Mutating a nanobody against the flagellar protein FliT

The target was the bacterial flagellar protein FliT: MASGAKLLALYDAILAISQQMREHAQADEWDALVDKELERRQLVAALRTELEIAPSPLNPAEQTQSETTIKAILSLDEETRKLAERWMGELGEKLGSIKTSRRLQNTYLAP

The starting nanobody was: QVQLVESGGGVVQAGGSLRLSCAASGSISGIVFMAWYRQAPGNVRRLVAAINVINGTTNYEDSVRGRFTISRDNAENTVSLQMNSLKPEDTAIYYCNVLQFSRKTRQVEESWGQGTQVTVSS

Backbone model:
């Protein structure tokens, strides 16, 4: 039987994982970020299961708490996405520069 | 496998206090939160309190808020439940619970202790 306390514990767990994902993005630890996203997906599935079997809505205080937690998760996701996009852009620039350097070496600087 | 060992149950008069403890051992990586559930006779098992292992956030069932305190030892995977101002309706079997991401199954899984009886007499 689902309870408001269990739903809130699951929301808080998702928030905690989302914080770790942002931290991994800040540290350029992208494999670890992907691992955490997979864990987060399983927590979201567990949350969905609890919501399907919860016969009563959260009380007003619990509803407010869940909304605050969800907003924090979304804000963390926005930050993580921006960091990932920045890194992907920087990687693309480096790969392009490597190709240009090889063309110059093979054509202009060849003995 | 996580193994959970509870202790601290017993018989106490209404208004009294008990402290439950639970030690987690074995494959303890990936624990998400630790919790106490209780089951009174004829009822389903219900979450009483949970503590997030990552950030320490706690959540309580309304009927115990302000009377029960869940805490975790930072150096150990031990969770405790301090139960104050006990009432006869708190009488139940109390179970330690761990919610954990299993690398083996790649799923969120729950592990349970054997339970410890708490009896509050009037």
């Amino acid at each position: 039987m689902a309870s408001g306390a269990k739903l809130l514990a699951l929301y808080d767990a998702i928030l905690a994982i989302s914080q770790q994902m942002r931290e991994h993005a800040q540290a350029d630890e992208w494999d670890a970020l992907v691992d955490k996203e997979l864990e987060r997906r399983q927590l979201v599935a567990a949350l969905r299961t609890e919501l399907e079997i919860a016969p009563s809505p959260l009380n007003p205080a619990e509803q407010t708490q869940s909304e605050t937690t969800i907003k924090a998760i979304l804000s963390l996701d926005e930050e993580t996405r921006k960091l990932a996009e920045r890194w992907m852009g920087e990687l693309g620039e480096k790969l392009g520069s490597i190709k240009t350097s090889r063309r110059l070496q093979n054509t202009y600087l060849a003995p | 496998q996580v193994q959970l060992v509870e202790s601290g149950g017993g018989v106490v008069q209404a208004g009294g206090s008990l402290r439950l403890s639970c030690a987690a051992s074995g494959s303890i990586s990936g624990i998400v939160f630790m919790a106490w559930y209780r089951q009174a006779p004829g009822n389903v098992r219900r979450l009483v309190a949970a503590i997030n292992v990552i950030n320490g956030t706690t959540n309580y069932e309304d009927s115990v808020r302000g009377r029960f305190t869940i805490s975790r030892d930072n150096a150990e995977n031990t969770v405790s439940l301090q139960m104050n101002s006990l009432k006869p309706e708190d009488t139940a079997i109390y179970y330690c619970n761990v919610l954990q991401f299993s690398r083996k199954t790649r799923q969120v899984e729950e592990s349970w202790g054997q339970g410890t009886q708490v009896t509050v007499s009037s």

In the starting model, the nanobody lay against FliT's helices. CDR1 covered target Ala9, Ala13 and Leu43, CDR2 ran from target Leu8 to Gln20, and CDR3 met target Glu39, Gln42 and Leu43. FliT's Lys6 formed a hydrogen bond with binder Tyr37 and a salt bridge with binder Glu110.

All structures and binding outcomes here were computed, and none was measured. Each mutant was compared with its parent, the best design up to that point. Mutated positions always belong to the nanobody.

Mutant 1. I54F and N59E changed two CDR2 residues: Ile54, which lay on FliT's Ala16, Ile17 and Gln20, and Asn59, which touched its Leu8. The mutant scored far below the parent. No reliable pose emerged, so the effects of added bulk and added charge could not be traced.

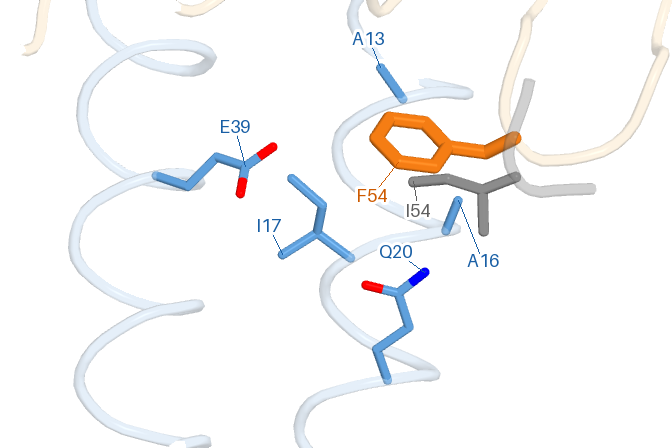
I54F is shown near FliT Ala16, Ile17 and Gln20, with the old side chain gray, the new one orange and target residues blue. In every panel, a dashed line is a polar contact in that particular model; the description keeps to bonds found in a majority of the models.

Mutant 2. F101V replaced a CDR3 ring that rested on target Glu39 and Gln42. It was predicted to improve binding and was carried forward. Val101 touched target Glu39 and Leu43, suggesting that a compact, branched side chain fitted this helix better.

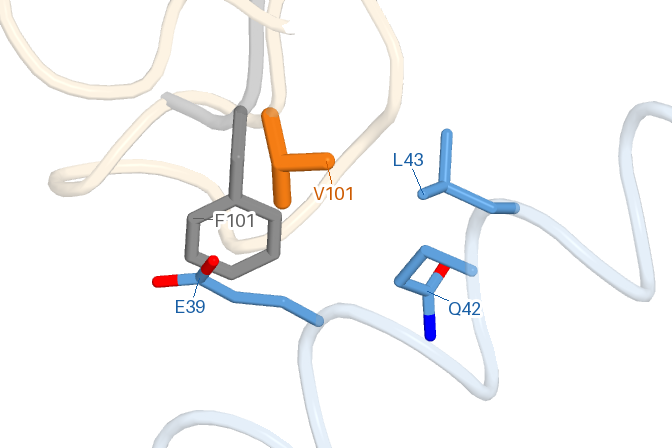
F101V is shown beside FliT Glu39, Gln42 and Leu43.

Mutant 3. V101K put lysine where valine had met target Glu39 and Leu43. This was predicted to impair binding severely, and the complex could not be modelled confidently. Despite the nearby glutamate, a long, charged side chain probably suited this partly nonpolar spot poorly.

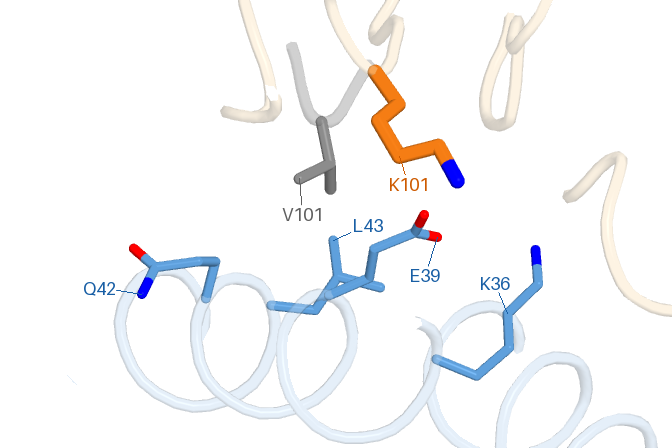
V101K is overlaid on the parent's pose near FliT Glu39, Gln42 and Leu43.

Mutant 4. T57R altered a CDR2 threonine lying against target Asp12, and L99F a CDR3 leucine that only grazed target Leu10 and Leu43. The mutant scored above the parent and replaced it. Arg57 formed a salt bridge with FliT's Asp12 and a hydrogen bond to its Thr69, while Phe99 settled onto both leucines. Binder Asn52 also gained a hydrogen bond to the target Asp12 backbone. Charge pairing, fuller hydrophobic packing or both may have helped.

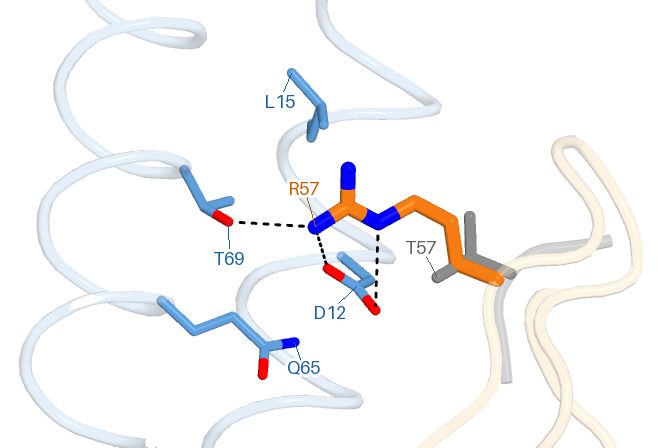
T57R is shown with FliT Asp12, Gln65 and Thr69.

Mutant 5. A50P, N52G and R106F came together. In CDR2, Ala50 had brushed target Ala9 and Asn52 had bonded to the target Asp12 backbone, while Arg106 in CDR3 had paired with target Asp35. The trio scored far below the parent. Pro50 met FliT's Ala9 and Phe106 its Leu38, Glu39 and Gln42, but Gly52 made no lasting contact. Losing the salt bridge and several hydrogen bonds, including binder Tyr37's to target Lys6, may have outweighed the new packing.

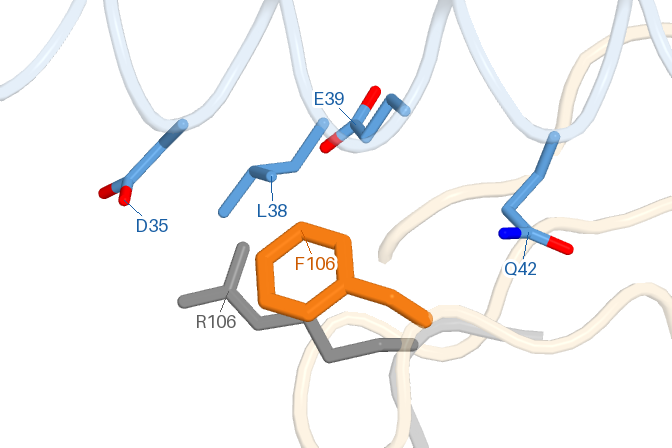
R106F is shown among FliT Asp35, Leu38, Glu39 and Gln42.

Mutant 6. F33L and F99L removed the CDR1 ring on target Ala9 and the CDR3 ring on target Leu10 and Leu43. Predicted binding was greatly impaired. Leu33 reached FliT's Ala9 and Ala13, but Leu99 hardly met the two leucines. That loosened packing was a plausible cause, although neither mutation was tested alone.

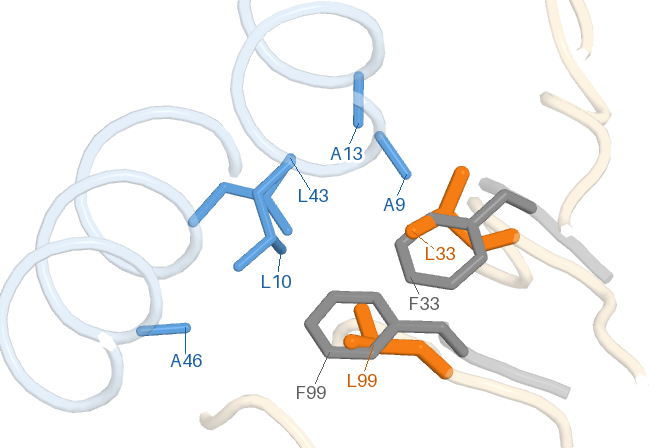
F33L and F99L are shown with FliT Ala9, Leu10, Ala13 and Leu43.

Mutant 7. A50M enlarged the alanine skimming target Ala9, and R57W replaced the arginine bonded to target Asp12 and Thr69. Together they scored far below the parent. With no dependable pose, crowding and the loss of the charge pair remained only possible explanations.

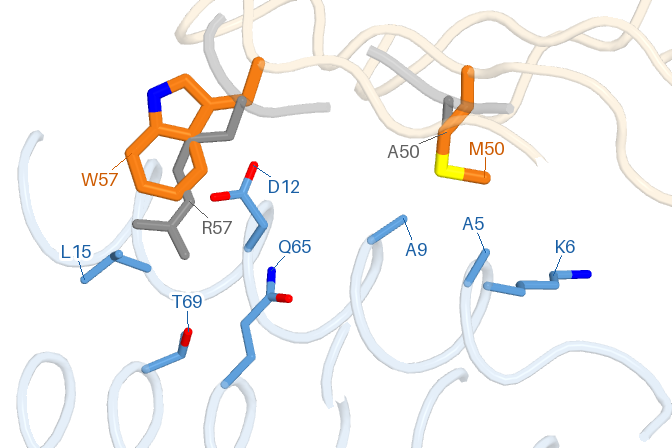
A50M and R57W are shown near FliT Ala9, Asp12 and Thr69.

Mutant 8. S102N, R103N and K104E rewrote a stretch of CDR3 in which only Arg103 steadily engaged FliT, pairing with its Glu39 close to its like-charged Lys36. Predicted binding was essentially unchanged. None of the new residues held a contact, so removing an attraction and a repulsion together may have balanced out.

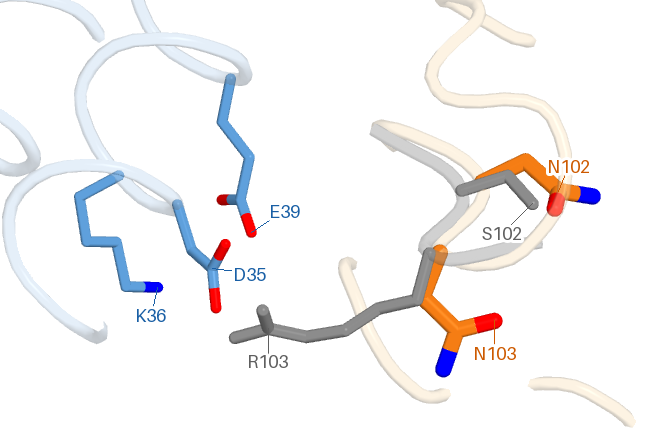
S102N and R103N are shown near FliT Asp35, Lys36 and Glu39.

Mutant 9. V32E, N59E and R103V spanned all three loops. Val32 had touched target Ala13, and Arg103 had paired with target Glu39. Binder Asn59 had lain on FliT's Ala5 and Leu8 and hydrogen-bonded to its Asp12 and Gln65. The combination was predicted to impair binding sharply and gave no trustworthy pose. Glutamates beside a nonpolar patch and an aspartate may have been unfavorable.

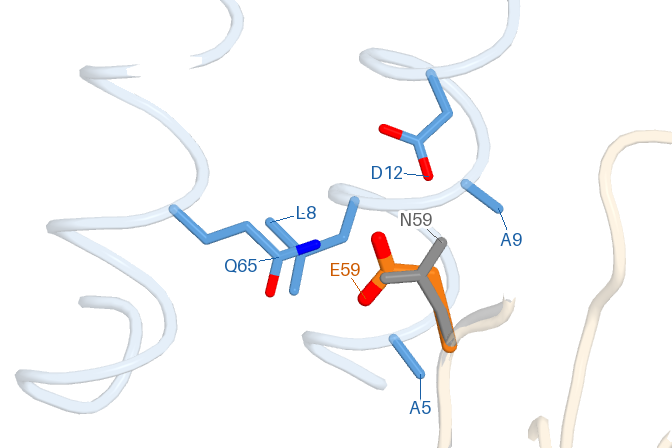
N59E is overlaid on the parent's pose near FliT Leu8, Asp12 and Gln65.

Mutant 10. R57S shortened the residue bonded to target Asp12 and Thr69, while F99Y added a hydroxyl to the ring on target Leu10 and Leu43. The mutant scored about level with the parent, which was retained. Ser57 hydrogen-bonded to FliT's Asp12, and Tyr99 covered both leucines. The salt bridge therefore seemed dispensable, at least in this pairing.

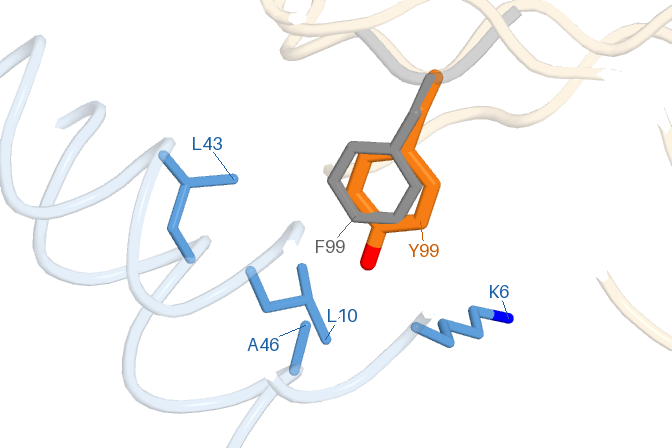
F99Y is shown with FliT Leu10, Leu43 and Ala46.

Mutant 11. V32L lengthened the CDR1 side chain on target Ala13. It made little difference to predicted binding and was not kept. Leu32 additionally reached target Ile17 and Leu43, but the extra contacts brought no evident benefit.

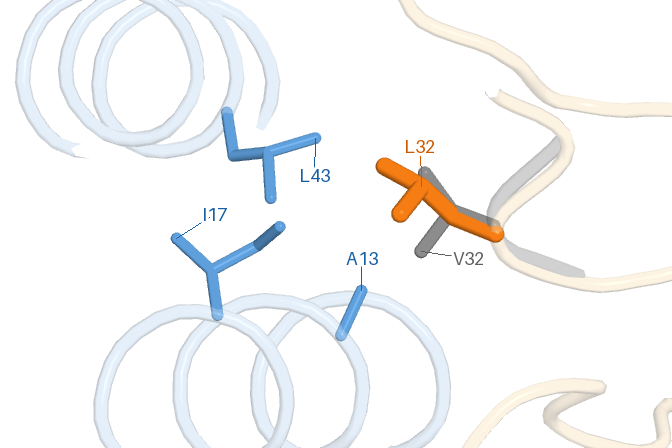
V32L is shown beside FliT Ala13, Ile17 and Leu43.

Mutant 12. V101G deleted a side chain that by then touched target Glu39, Gln42 and Leu43. It scored far below the parent. Gly101 merely brushed FliT's Gln42, so lost packing and perhaps a more flexible loop were the likely costs.

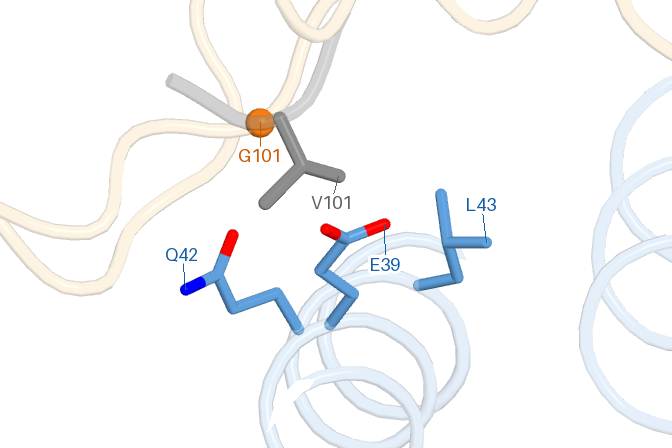
V101G is shown with FliT Glu39, Gln42 and Leu43.

Mutant 13. F33Y, N52S and V101T changed the ring on target Ala9, the asparagine bonded to the target Asp12 backbone, and the valine on target Glu39, Gln42 and Leu43. They were predicted to impair binding. Tyr33 and Thr101 preserved the packing, and Thr101 added a hydrogen bond to FliT's Glu39. However, Ser52 lost its hold and binder Tyr37 released target Lys6, which may have contributed.

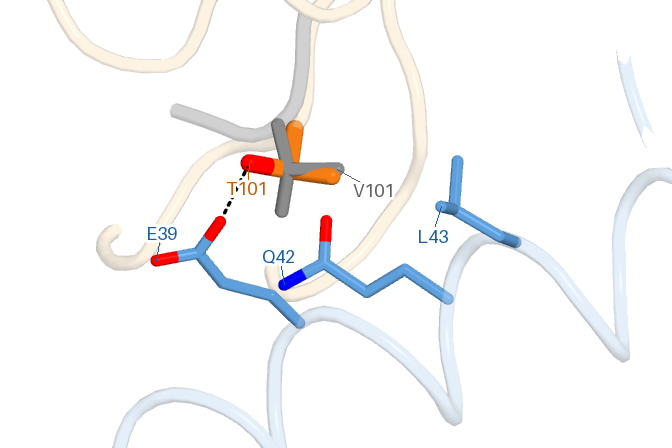
V101T is shown against FliT Glu39, Gln42 and Leu43.

Mutant 14. F99R replaced the ring on target Leu10 and Leu43, and V101I enlarged the valine on target Glu39, Gln42 and Leu43. The pair scored far below the parent and could not be placed with confidence. Burying a charge against leucines was a reasonable suspect, though isoleucine's bulk could also have mattered.

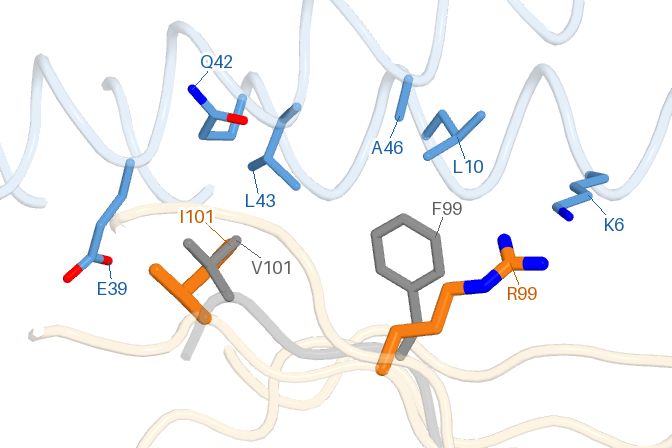
F99R and V101I are overlaid on the parent's pose near FliT Leu10, Glu39 and Leu43.

Mutant 15. I28T, R103N and V108S changed a CDR1 isoleucine with no stable contact, the arginine near target Lys36 and Glu39, and a CDR3 valine on target Gln42. This mutant was predicted to improve binding and became the parent. Asn103 hydrogen-bonded to FliT's Gln42 and Asp35 backbone, and the backbones of binder Ser102 and Ser108 bonded to the same glutamine. Binder Phe33 gained target Leu10 and binder Phe99 gained target Ala46, while Thr28 stayed uninvolved. CDR3 may have seated more closely, but no single mutation could be credited, and R103N had also appeared in the neutral mutant 8.

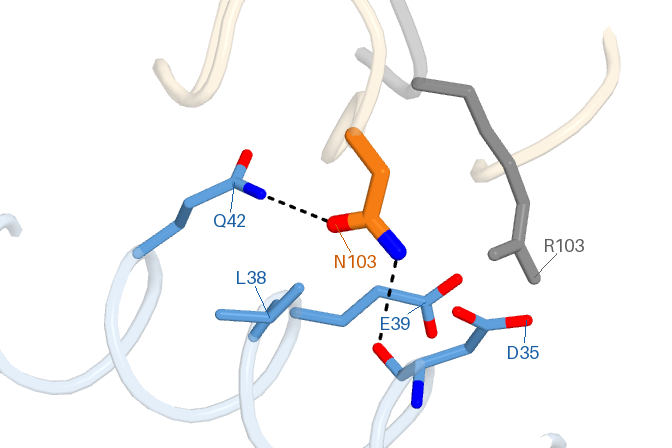
R103N is shown near FliT Asp35, Glu39 and Gln42, with the earlier binder overlaid on the new pose.

Mutant 16. F33L, F99T and R106T replaced the ring on target Ala9 and Leu10, the ring on target Leu10, Leu43 and Ala46, and an arginine grazing target Gln42. The result scored below the parent. Leu33 met FliT's Ala9 and Ala13, while Thr99 and Thr106 only skimmed the surface. As in mutant 6, losing aromatic cover over target Leu10 probably contributed.

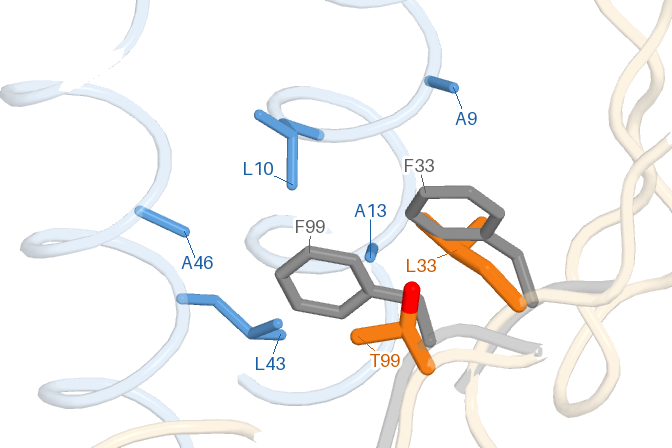
F33L and F99T are shown with FliT Ala9, Leu10, Leu43 and Ala46.

Mutant 17. R106Y exchanged the CDR3 arginine that lightly touched target Gln42. It was predicted to impair binding heavily, leaving no credible pose. The arginine's slight contact did not explain so large an effect.

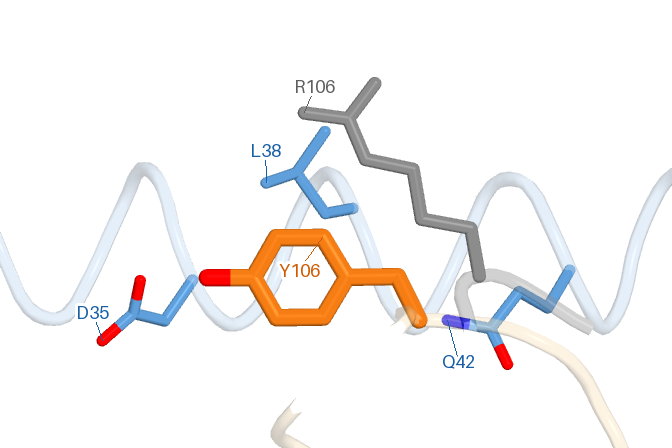
R106Y is overlaid on the parent's pose near FliT Asp35, Leu38 and Gln42.

Mutant 18. S102N altered a CDR3 serine whose backbone bonded to target Gln42. The mutant scored about the same as the parent and was not adopted. Asn102 kept the bond, presumably because it did not depend on the side chain.

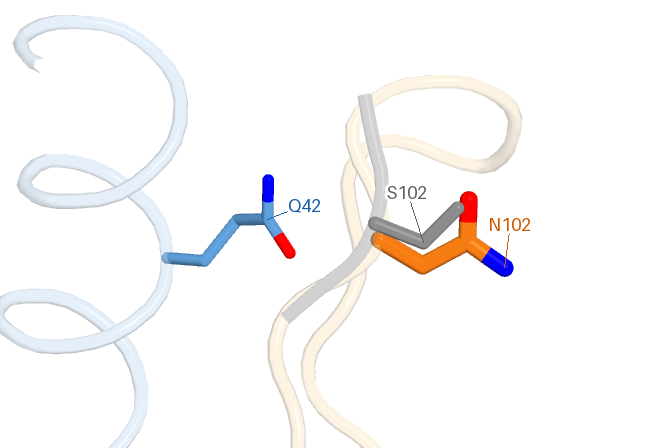
S102N is shown beside FliT Gln42.

The best design overall was mutant 15, which carried I28T, T57R, L99F, F101V, R103N and V108S. It scored far above the starting nanobody, and its interface was modelled with confidence.

Its sequence was: QVQLVESGGGVVQAGGSLRLSCAASGSTSGIVFMAWYRQAPGNVRRLVAAINVINGRTNYEDSVRGRFTISRDNAENTVSLQMNSLKPEDTAIYYCNVFQVSNKTRQSEESWGQGTQVTVSS

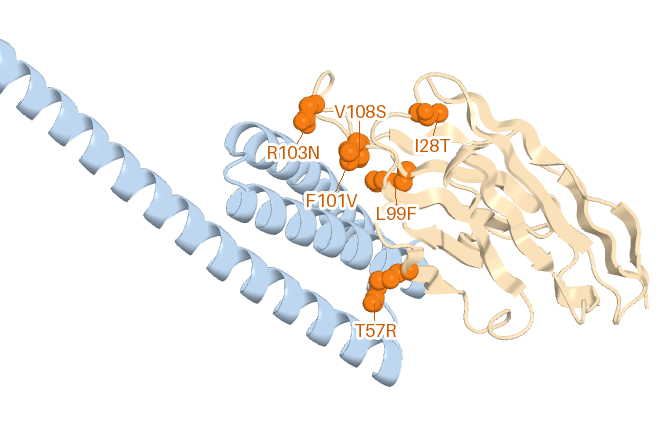
The final complex is shown with FliT pale blue, the nanobody pale orange and the side chains changed from the start as orange spheres.

The predictions favored a binder that covered FliT's nonpolar patch of Ala9, Leu10, Ala13, Leu43 and Ala46. On the nanobody, that meant valine or leucine at 32, phenylalanine at 33, an aromatic ring at 99 and a compact valine at 101. Around this core they favored polar partners: binder Tyr37 and Glu110 for target Lys6, binder Asn59 and Arg57 (or serine, alongside Tyr99) for target Asp12, and binder Asn103 and the CDR3 backbone for target Gln42.

They disfavored lysine or glycine at binder position 101 and tyrosine at 106. With less certainty, because these mutations came in groups, they also disfavored glutamate at 32 or 59, non-aromatic residues at 99, bulky replacements at 50, 54 or 57, and shortening Asn52.